Client: The target is a four helix bundle protein from Bacteroidota: MHNYQELKIWQEGRKLVKEIYLISAGFPKEEMYGLTSQIRRAAVSVPSNIAEETGRASDVEFQRFLDFALGSLFELETQTILANDLEYLKTEDFERVSLMIKSLIKMIVKFKSIL

The starting minibinder is: MSLEEILIELNRFAVEWISKFKKYAEEKGDKKQLKIVRRLETLISEARKRLPPESYIRVLVTLLTILMEVLGFGASDETKKKFEEFFKVYEELA

Here is the predicted structure of the unmutated complex.
């Protein structure tokens, strides 16, 4: 089992967290405990679940945590799409983050397929 | 209510809401909203394809909660009541 910090999917998840914190800092203050908090929690869950690995004998459990990470990514995509509809995001920021999310989903799906 | 029954009802509810959202956007000729609807449709299709049922249910709950509570999008009182009843049952099973 590799150190999770060496995993590309974890590294990209970390970059996504940073981007989400930056773009959500511009959300209206009334969202601090609503959408802002929720989107940040979903983003952090991605690398956190990837880091939840067990030994080689527990590949089934690793598959399950990767499914949790995927779930968090789809949740994050939902929140990002709707934040764009609310006009909380610049178009450039939305498109950039959307591509990061979609890329990471594809990477995790591929990673799961070789386990 | 079983996990399978919850999934079926949540799927039905999500399809109904997305359809209403799409119809509303079409009637207003809102190209921006139509793009949002198409992105949501793609998201749901991919989530269903790639996730086990319990993770997919979480995505559906997230979507419906945001549509109802954050956006305040167009749900009748009857629809809101059905969602609240369904969500209560889901919480009891989880």
């Amino acid at each position: 089992m590799h150190n999770y910090q060496e995993l590309k999917i974890w590294q990209e998840g970390r970059k996504l967290v940073k981007e989400i914190y930056l773009i959500s800092a511009g959300f209206p203050k009334e969202e601090m405990y609503g959408l802002t908090s929720q989107i940040r929690r979903a983003a952090v869950s991605v690398p956190s679940n990837i880091a939840e690995e067990t030994g080689r004998a527990s590949d089934v459990e690793f598959q399950r945590f990767l499914d949790f990470a995927l779930g968090s990514l789809f949740e994050l995509e939902t929140q990002t799409i709707l934040a764009n509809d609310l006009e909380y995001l610049k178009t450039e920021d939305f498109e950039r983050v959307s591509l990061m999310i979609k890329s990471l989903i594809k990477m995790i799906v591929k990673f799961k397929s070789i386990l | 209510m079983s996990l399978e029954e919850i999934l079926i009802e949540l799927n039905r509810f999500a399809v109904e809401w997305i359809s209403k959202f799409k119809k509303y956007a079409e009637e207003k000729g809102d190209k921006k909203q139509l793009k949002i609807v198409r992105r949501l449709e793609t998201l749901i299709s991919e989530a269903r394809k790639r996730l086990p049922p319990e993770s997919y249910i979480r995505v559906l709950v997230t979507l419906l909660t945001i549509l109802m509570e954050v956006l305040g999008f167009g749900a009748s009182d009857e629809t809101k009541k059905k969602f609240e009843e369904f969500f209560k049952v889901y919480e009891e099973l989880a």

Consultant: Every structure and every change in binding discussed here is predicted, not measured.

Client: What does V70I do, in the binder's third helix?

Consultant: The mutant scores below the parent and is dropped. Val70 rests against target Leu86, but with isoleucine the complex cannot be placed reliably. The extra methyl group may not fit.

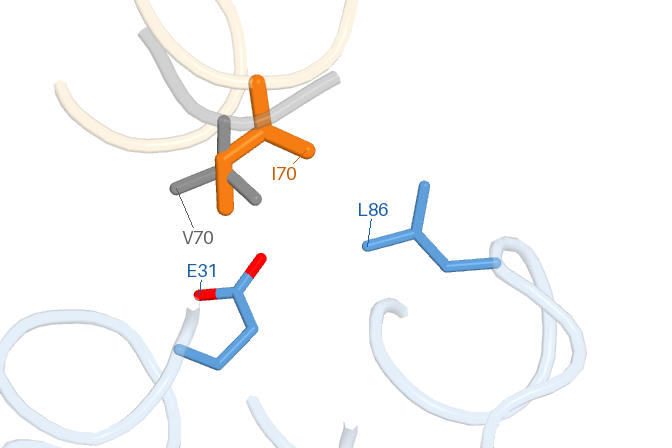
V70I near target Glu31 and Leu86, with the old side chain gray, the new one orange and target residues blue. Each close-up shows one of several predicted models, with close polar atoms joined by dashes; a bond that most other predictions lack is treated as absent in the text.

Client: And E46R, in the second helix?

Consultant: The modelled interaction gets weaker, so Glu46 stays. It lies against target Phe74, whereas the arginine mutant has no dependable binding mode. A positive charge might be unwelcome near target Lys102, but that is conjecture.

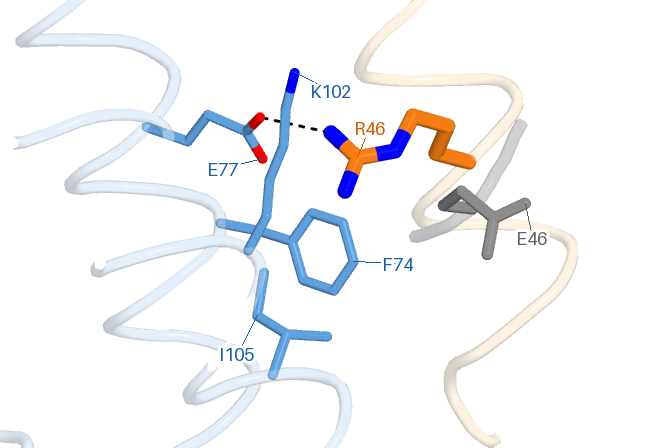
E46R with target Phe74, Glu77, Lys102 and Ile105.

Client: How about R50Y/I66Y, one in each of those helices?

Consultant: The pair is favored by the calculation and becomes the parent. Tyr50 keeps arginine's contact with target Val109 and adds Phe74. Tyr66 keeps isoleucine's contact with target Leu82, trades Gln79 for Leu35 and hydrogen-bonds to Gln38. The rings may cover more nonpolar surface, offsetting losses such as binder Arg58's salt bridge to target Glu75. Neither replacement can be credited alone.

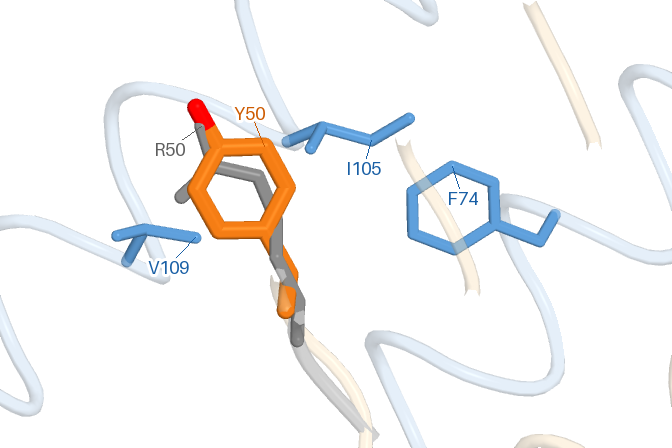
R50Y with target Phe74, Ile105 and Val109.

Client: What happens with L40K/Y66H?

Consultant: It scores far below the parent, with no reliable arrangement of the chains. Lysine puts a charge where Leu40, in the second helix, meets target Ile81, and histidine is smaller and more polar than Tyr66. Either could be responsible, and neither is kept.

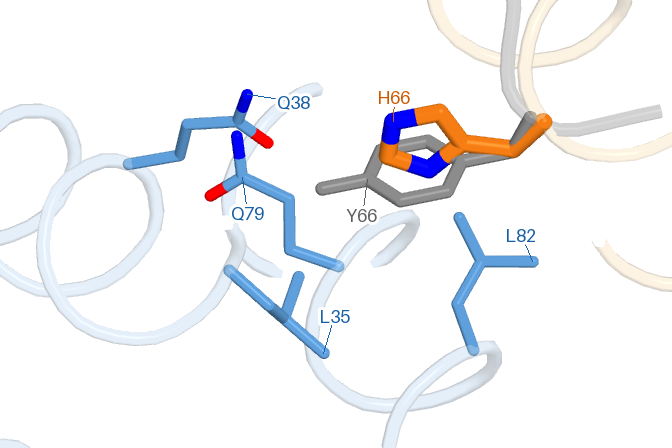
Y66H with target Leu35, Gln38, Gln79 and Leu82.

Client: And L40F/A47Y?

Consultant: The calculation strongly disfavors it. In the parent's second helix, Leu40 touches target Ile81 and Ala47 touches Phe74. With rings at both positions, no convincing complex forms, perhaps through crowding, though their effects cannot be separated.

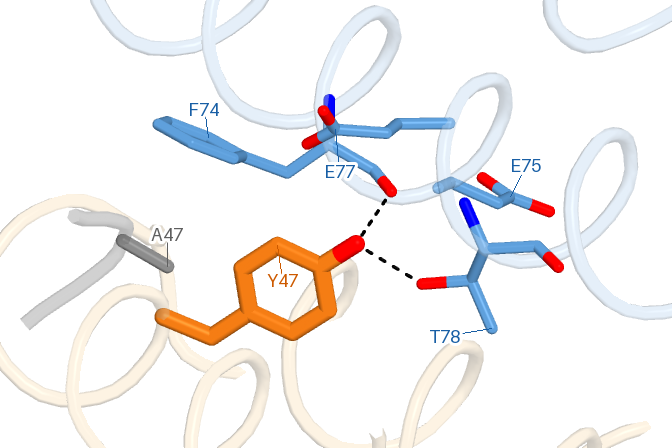
A47Y with target Phe74, Glu75, Glu77 and Thr78.

Client: What about L40S/Y66V?

Consultant: The modelled interaction gets much weaker, and the binder's placement becomes uncertain. Serine offers target Ile81 little nonpolar surface, while valine lacks tyrosine's reach and its hydroxyl for target Gln38. Either could matter, and the parent stands.

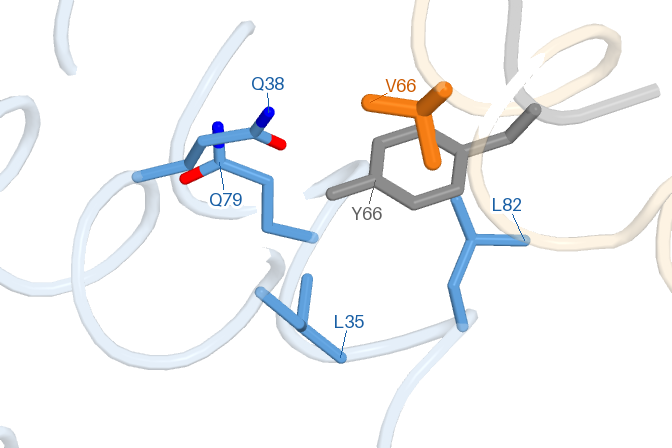
Y66V with target Leu35, Gln38, Gln79 and Leu82.

Client: Does A94Q, at the binder's C-terminus, change anything?

Consultant: It scores level with the parent and is not adopted. Neither residue holds a steady target contact. Elsewhere, binder Arg58 regains target Glu75 and binder Val70 meets target Leu82, without evident benefit.

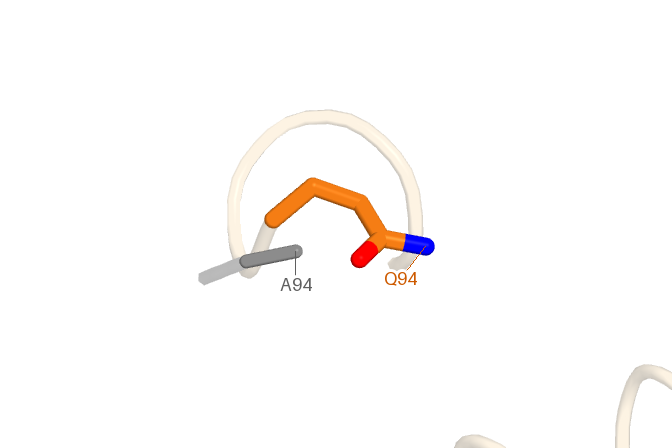
A94Q, with no target residue close enough to be drawn.

Client: And E69R, in the third helix?

Consultant: The modelled interaction gets stronger, and Arg69 is carried forward. Glutamate has no stable partner on the target, whereas arginine forms a salt bridge with target Glu31. Its length and positive charge appear to suit this acidic spot.

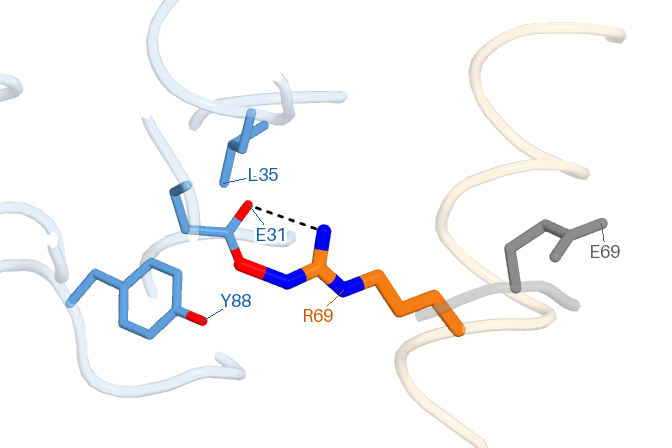
E69R with target Glu31, Leu35 and Tyr88, the old binder laid onto the new pose.

Client: What does L40Q do by itself?

Consultant: This mutant falls far below the parent in score. Leucine's contact with target Ile81 gives way to an unresolved binding mode. Glutamine is similar in size but polar, suggesting that the position needs a hydrophobic side chain. Leu40 stays.

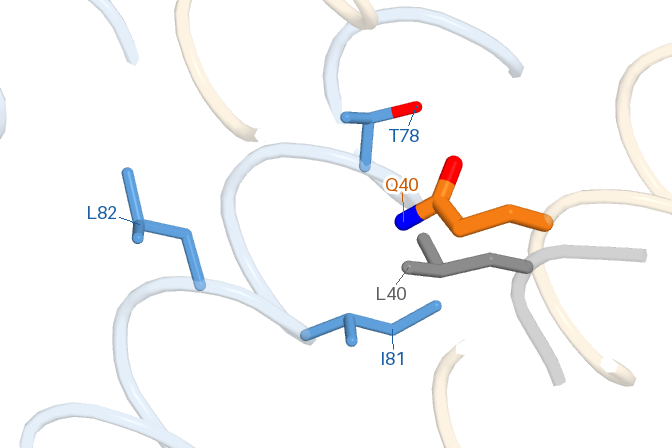
L40Q with target Thr78, Ile81 and Leu82.

Client: How does P52S/E54N fare?

Consultant: It scores above the parent and takes its place. Pro52, in the loop before the third helix, merely touches target Asp67. Serine hydrogen-bonds to that residue through both its hydroxyl and its backbone NH, which proline lacks, and binder Ser55 bonds to it too. Position 54, in the helix, has no steady target contact before or after. Serine is the likelier contributor, though shedding a negative charge could also help.

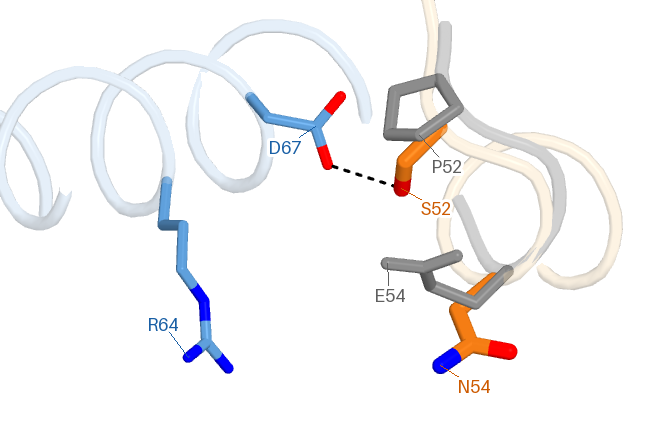
P52S/E54N with target Arg64 and Asp67.

Client: And L43K, in the second helix?

Consultant: It is heavily disfavored by the calculation, so Leu43 remains. Leucine lies across target Phe74, Glu77 and Thr78. Lysine makes a salt bridge to Glu77 but gives up the other two and approaches the like-charged target Lys102. Binder Arg39 also loses target Phe94 and Glu95. The new ion pair apparently cannot repay those losses.

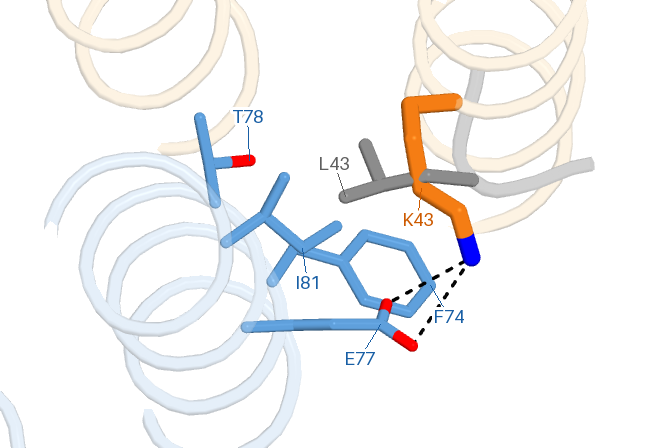
L43K with target Phe74, Glu77, Thr78 and Ile81.

Client: What about Y50R/S52A?

Consultant: The modelled interaction weakens, and the pair is set aside. Tyr50 touches only target Val109 in this parent, while arginine reaches Phe74 as well. Ala52, however, loses serine's hydrogen bonds to target Asp67. That seems the likelier cause, although it is not isolated.

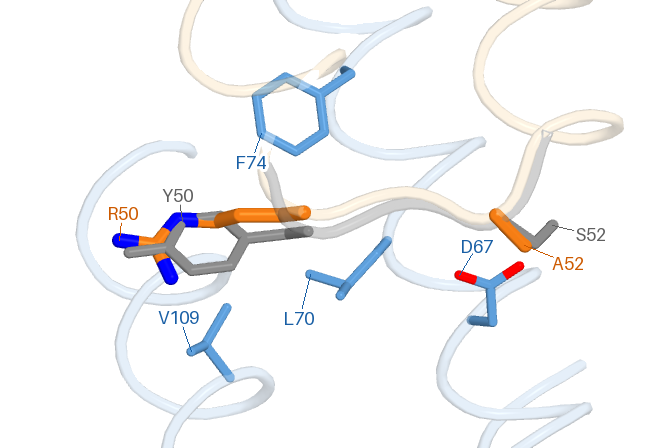
Y50R/S52A with target Asp67, Leu70, Phe74 and Val109.

Client: And Y50E alone?

Consultant: The calculation has no real preference, so Tyr50 is retained. Glutamate touches target Val109 just as tyrosine does, suggesting that the ring is not essential.

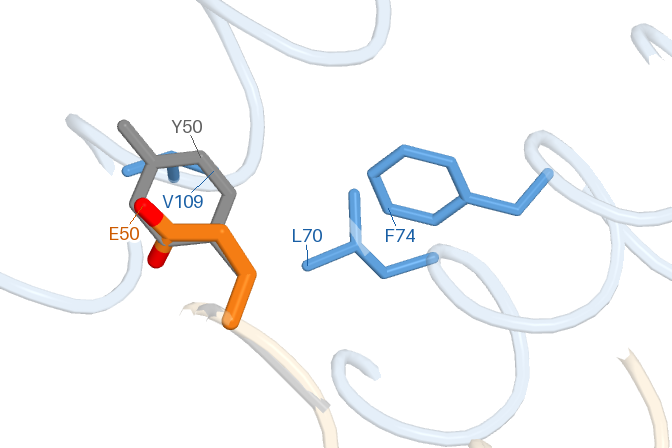
Y50E with target Leu70, Phe74 and Val109.

Client: What does L51Y do, in the neighboring loop?

Consultant: It scores well below the parent, by a large margin. Leu51 nestles against target Leu70, Gly71 and Phe74, and the tyrosine mutant finds no trustworthy fit. A large ring with a polar tip probably suits this nonpolar patch poorly.

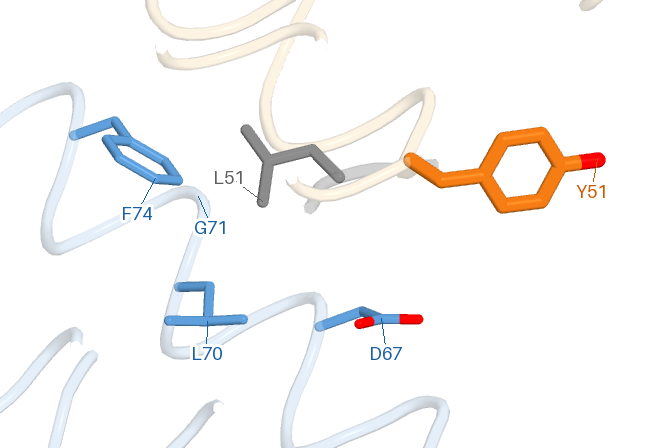
L51Y with target Asp67, Leu70, Gly71 and Phe74.

Client: And L51E/R69E?

Consultant: The modelled interaction becomes far weaker, with no well-defined complex, so the parent is unchanged. Glu51 brings a charge to leucine's nonpolar patch. Glu69 removes an arginine that pairs with target Glu31, touches Leu82 and hydrogen-bonds to Tyr88. Both plausibly hurt, in unknown proportions.

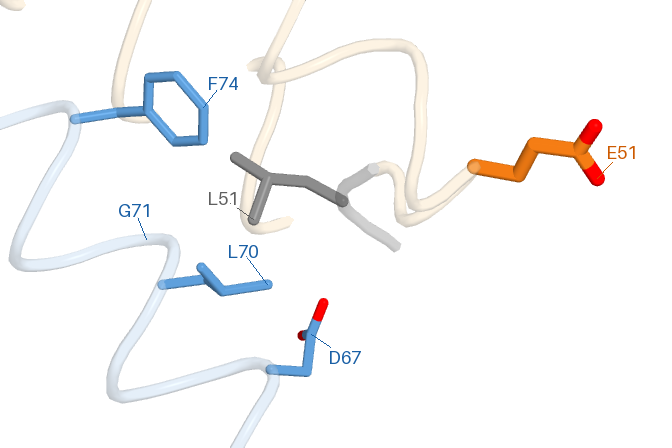
L51E with target Asp67, Leu70, Gly71 and Phe74, the mutant laid onto the parent's pose.

Client: How about A47F?

Consultant: The calculation disfavors it sharply, and Ala47 stays. Phenylalanine still touches target Phe74, but further along the helix binder Ile36 loses target Asp85, and binder Arg39 trades target Phe94 and Glu95 for Ile81. The bulky ring seems to nudge the helix out of position.

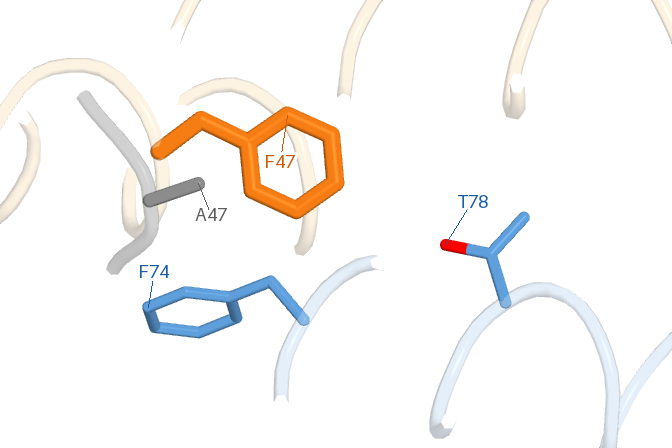
A47F with target Phe74 and Thr78.

Client: And L51V?

Consultant: It is favored by the calculation and becomes the parent. Valine keeps leucine's contacts with target Leu70 and Phe74 but leaves Gly71. Binder Ser55 now hydrogen-bonds to the backbone of target Asp67, and binder Arg58 rests against target Phe68 and bonds to its backbone. Binder Arg39 also loses its close approach to target Lys102. A smaller hydrophobic residue may let the third helix settle closer.

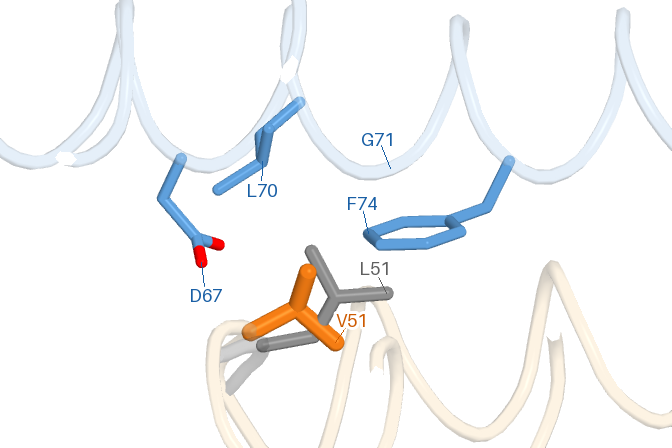
L51V with target Asp67, Leu70, Gly71 and Phe74.

Client: What does A94Q do on this parent?

Consultant: The modelled interaction is essentially unchanged, and alanine is kept. It grazes target Arg41 and Phe68, while glutamine brushes only Phe68. Binder Tyr66 loses target Ile81 without apparent cost.

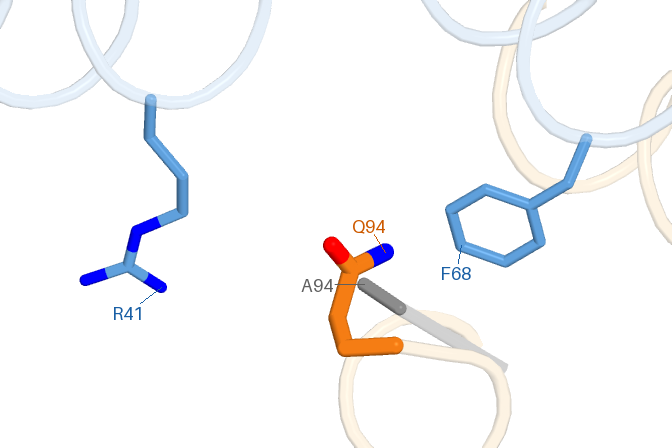
A94Q with target Arg41 and Phe68.

Client: And A47L?

Consultant: The mutant scores far below the parent and is dropped. Alanine fits against target Phe74, but leucine leaves the docking uncertain. As with phenylalanine, there is probably too little room.

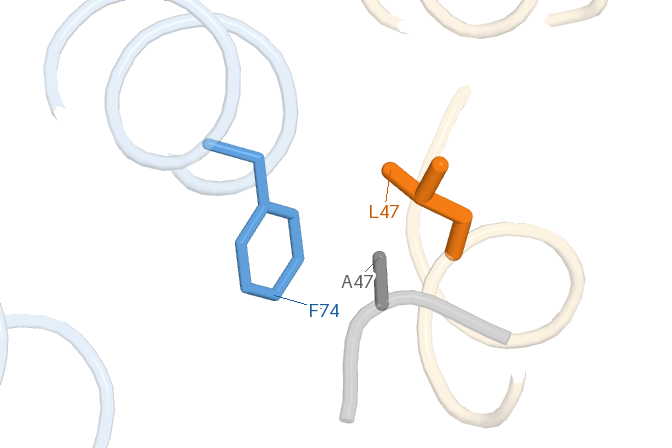
A47L with target Phe74.

Client: Which design comes out best overall?

Consultant: The one carrying R50Y/L51V/P52S/E54N/I66Y/E69R. It scores far above the starting design, and its interface is predicted with confidence.

Its sequence is: MSLEEILIELNRFAVEWISKFKKYAEEKGDKKQLKIVRRLETLISEARKYVSPNSYIRVLVTLLTYLMRVLGFGASDETKKKFEEFFKVYEELA

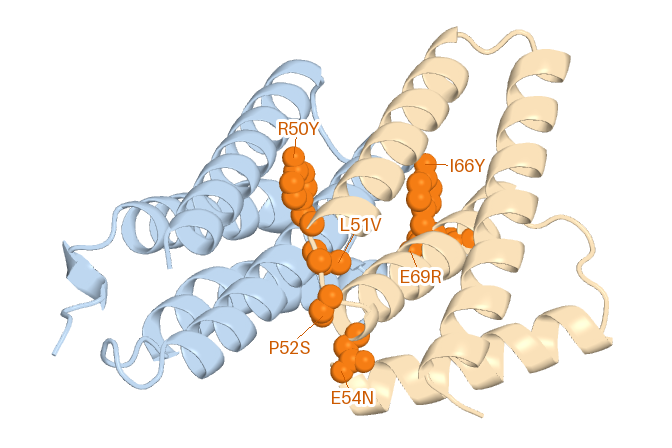
The final complex, with the target pale blue, the binder pale orange and side chains that differ from the start as orange spheres.

Client: So what does this target want from a binder?

Consultant: The predictions favor a closely fitted hydrophobic center. On the binder, that means leucine at 40 against target Ile81, leucine at 43 across Phe74, Glu77 and Thr78, a small alanine at 47 against Phe74, and a compact valine at 51 beside Leu70 and Phe74. Tyr66 covers target Thr78, Ile81 and Leu82, though it is never changed alone.

Around that center, they favor partners for the target's acidic residues: serines at 52 and 55 donating hydrogen bonds to Asp67, and arginine at 69 pairing with Glu31. Binder Arg39 and Arg58 likewise pair with target Glu95 and Glu75, but are untested. Positions 50 and 94 appear tolerant.

The calculation disfavors a polar residue at 40, lysine at 43, bulk at 47 or 51, arginine at 46 and isoleucine at 70. Charge is predicted to help when it finds a partner without displacing a hydrophobic contact.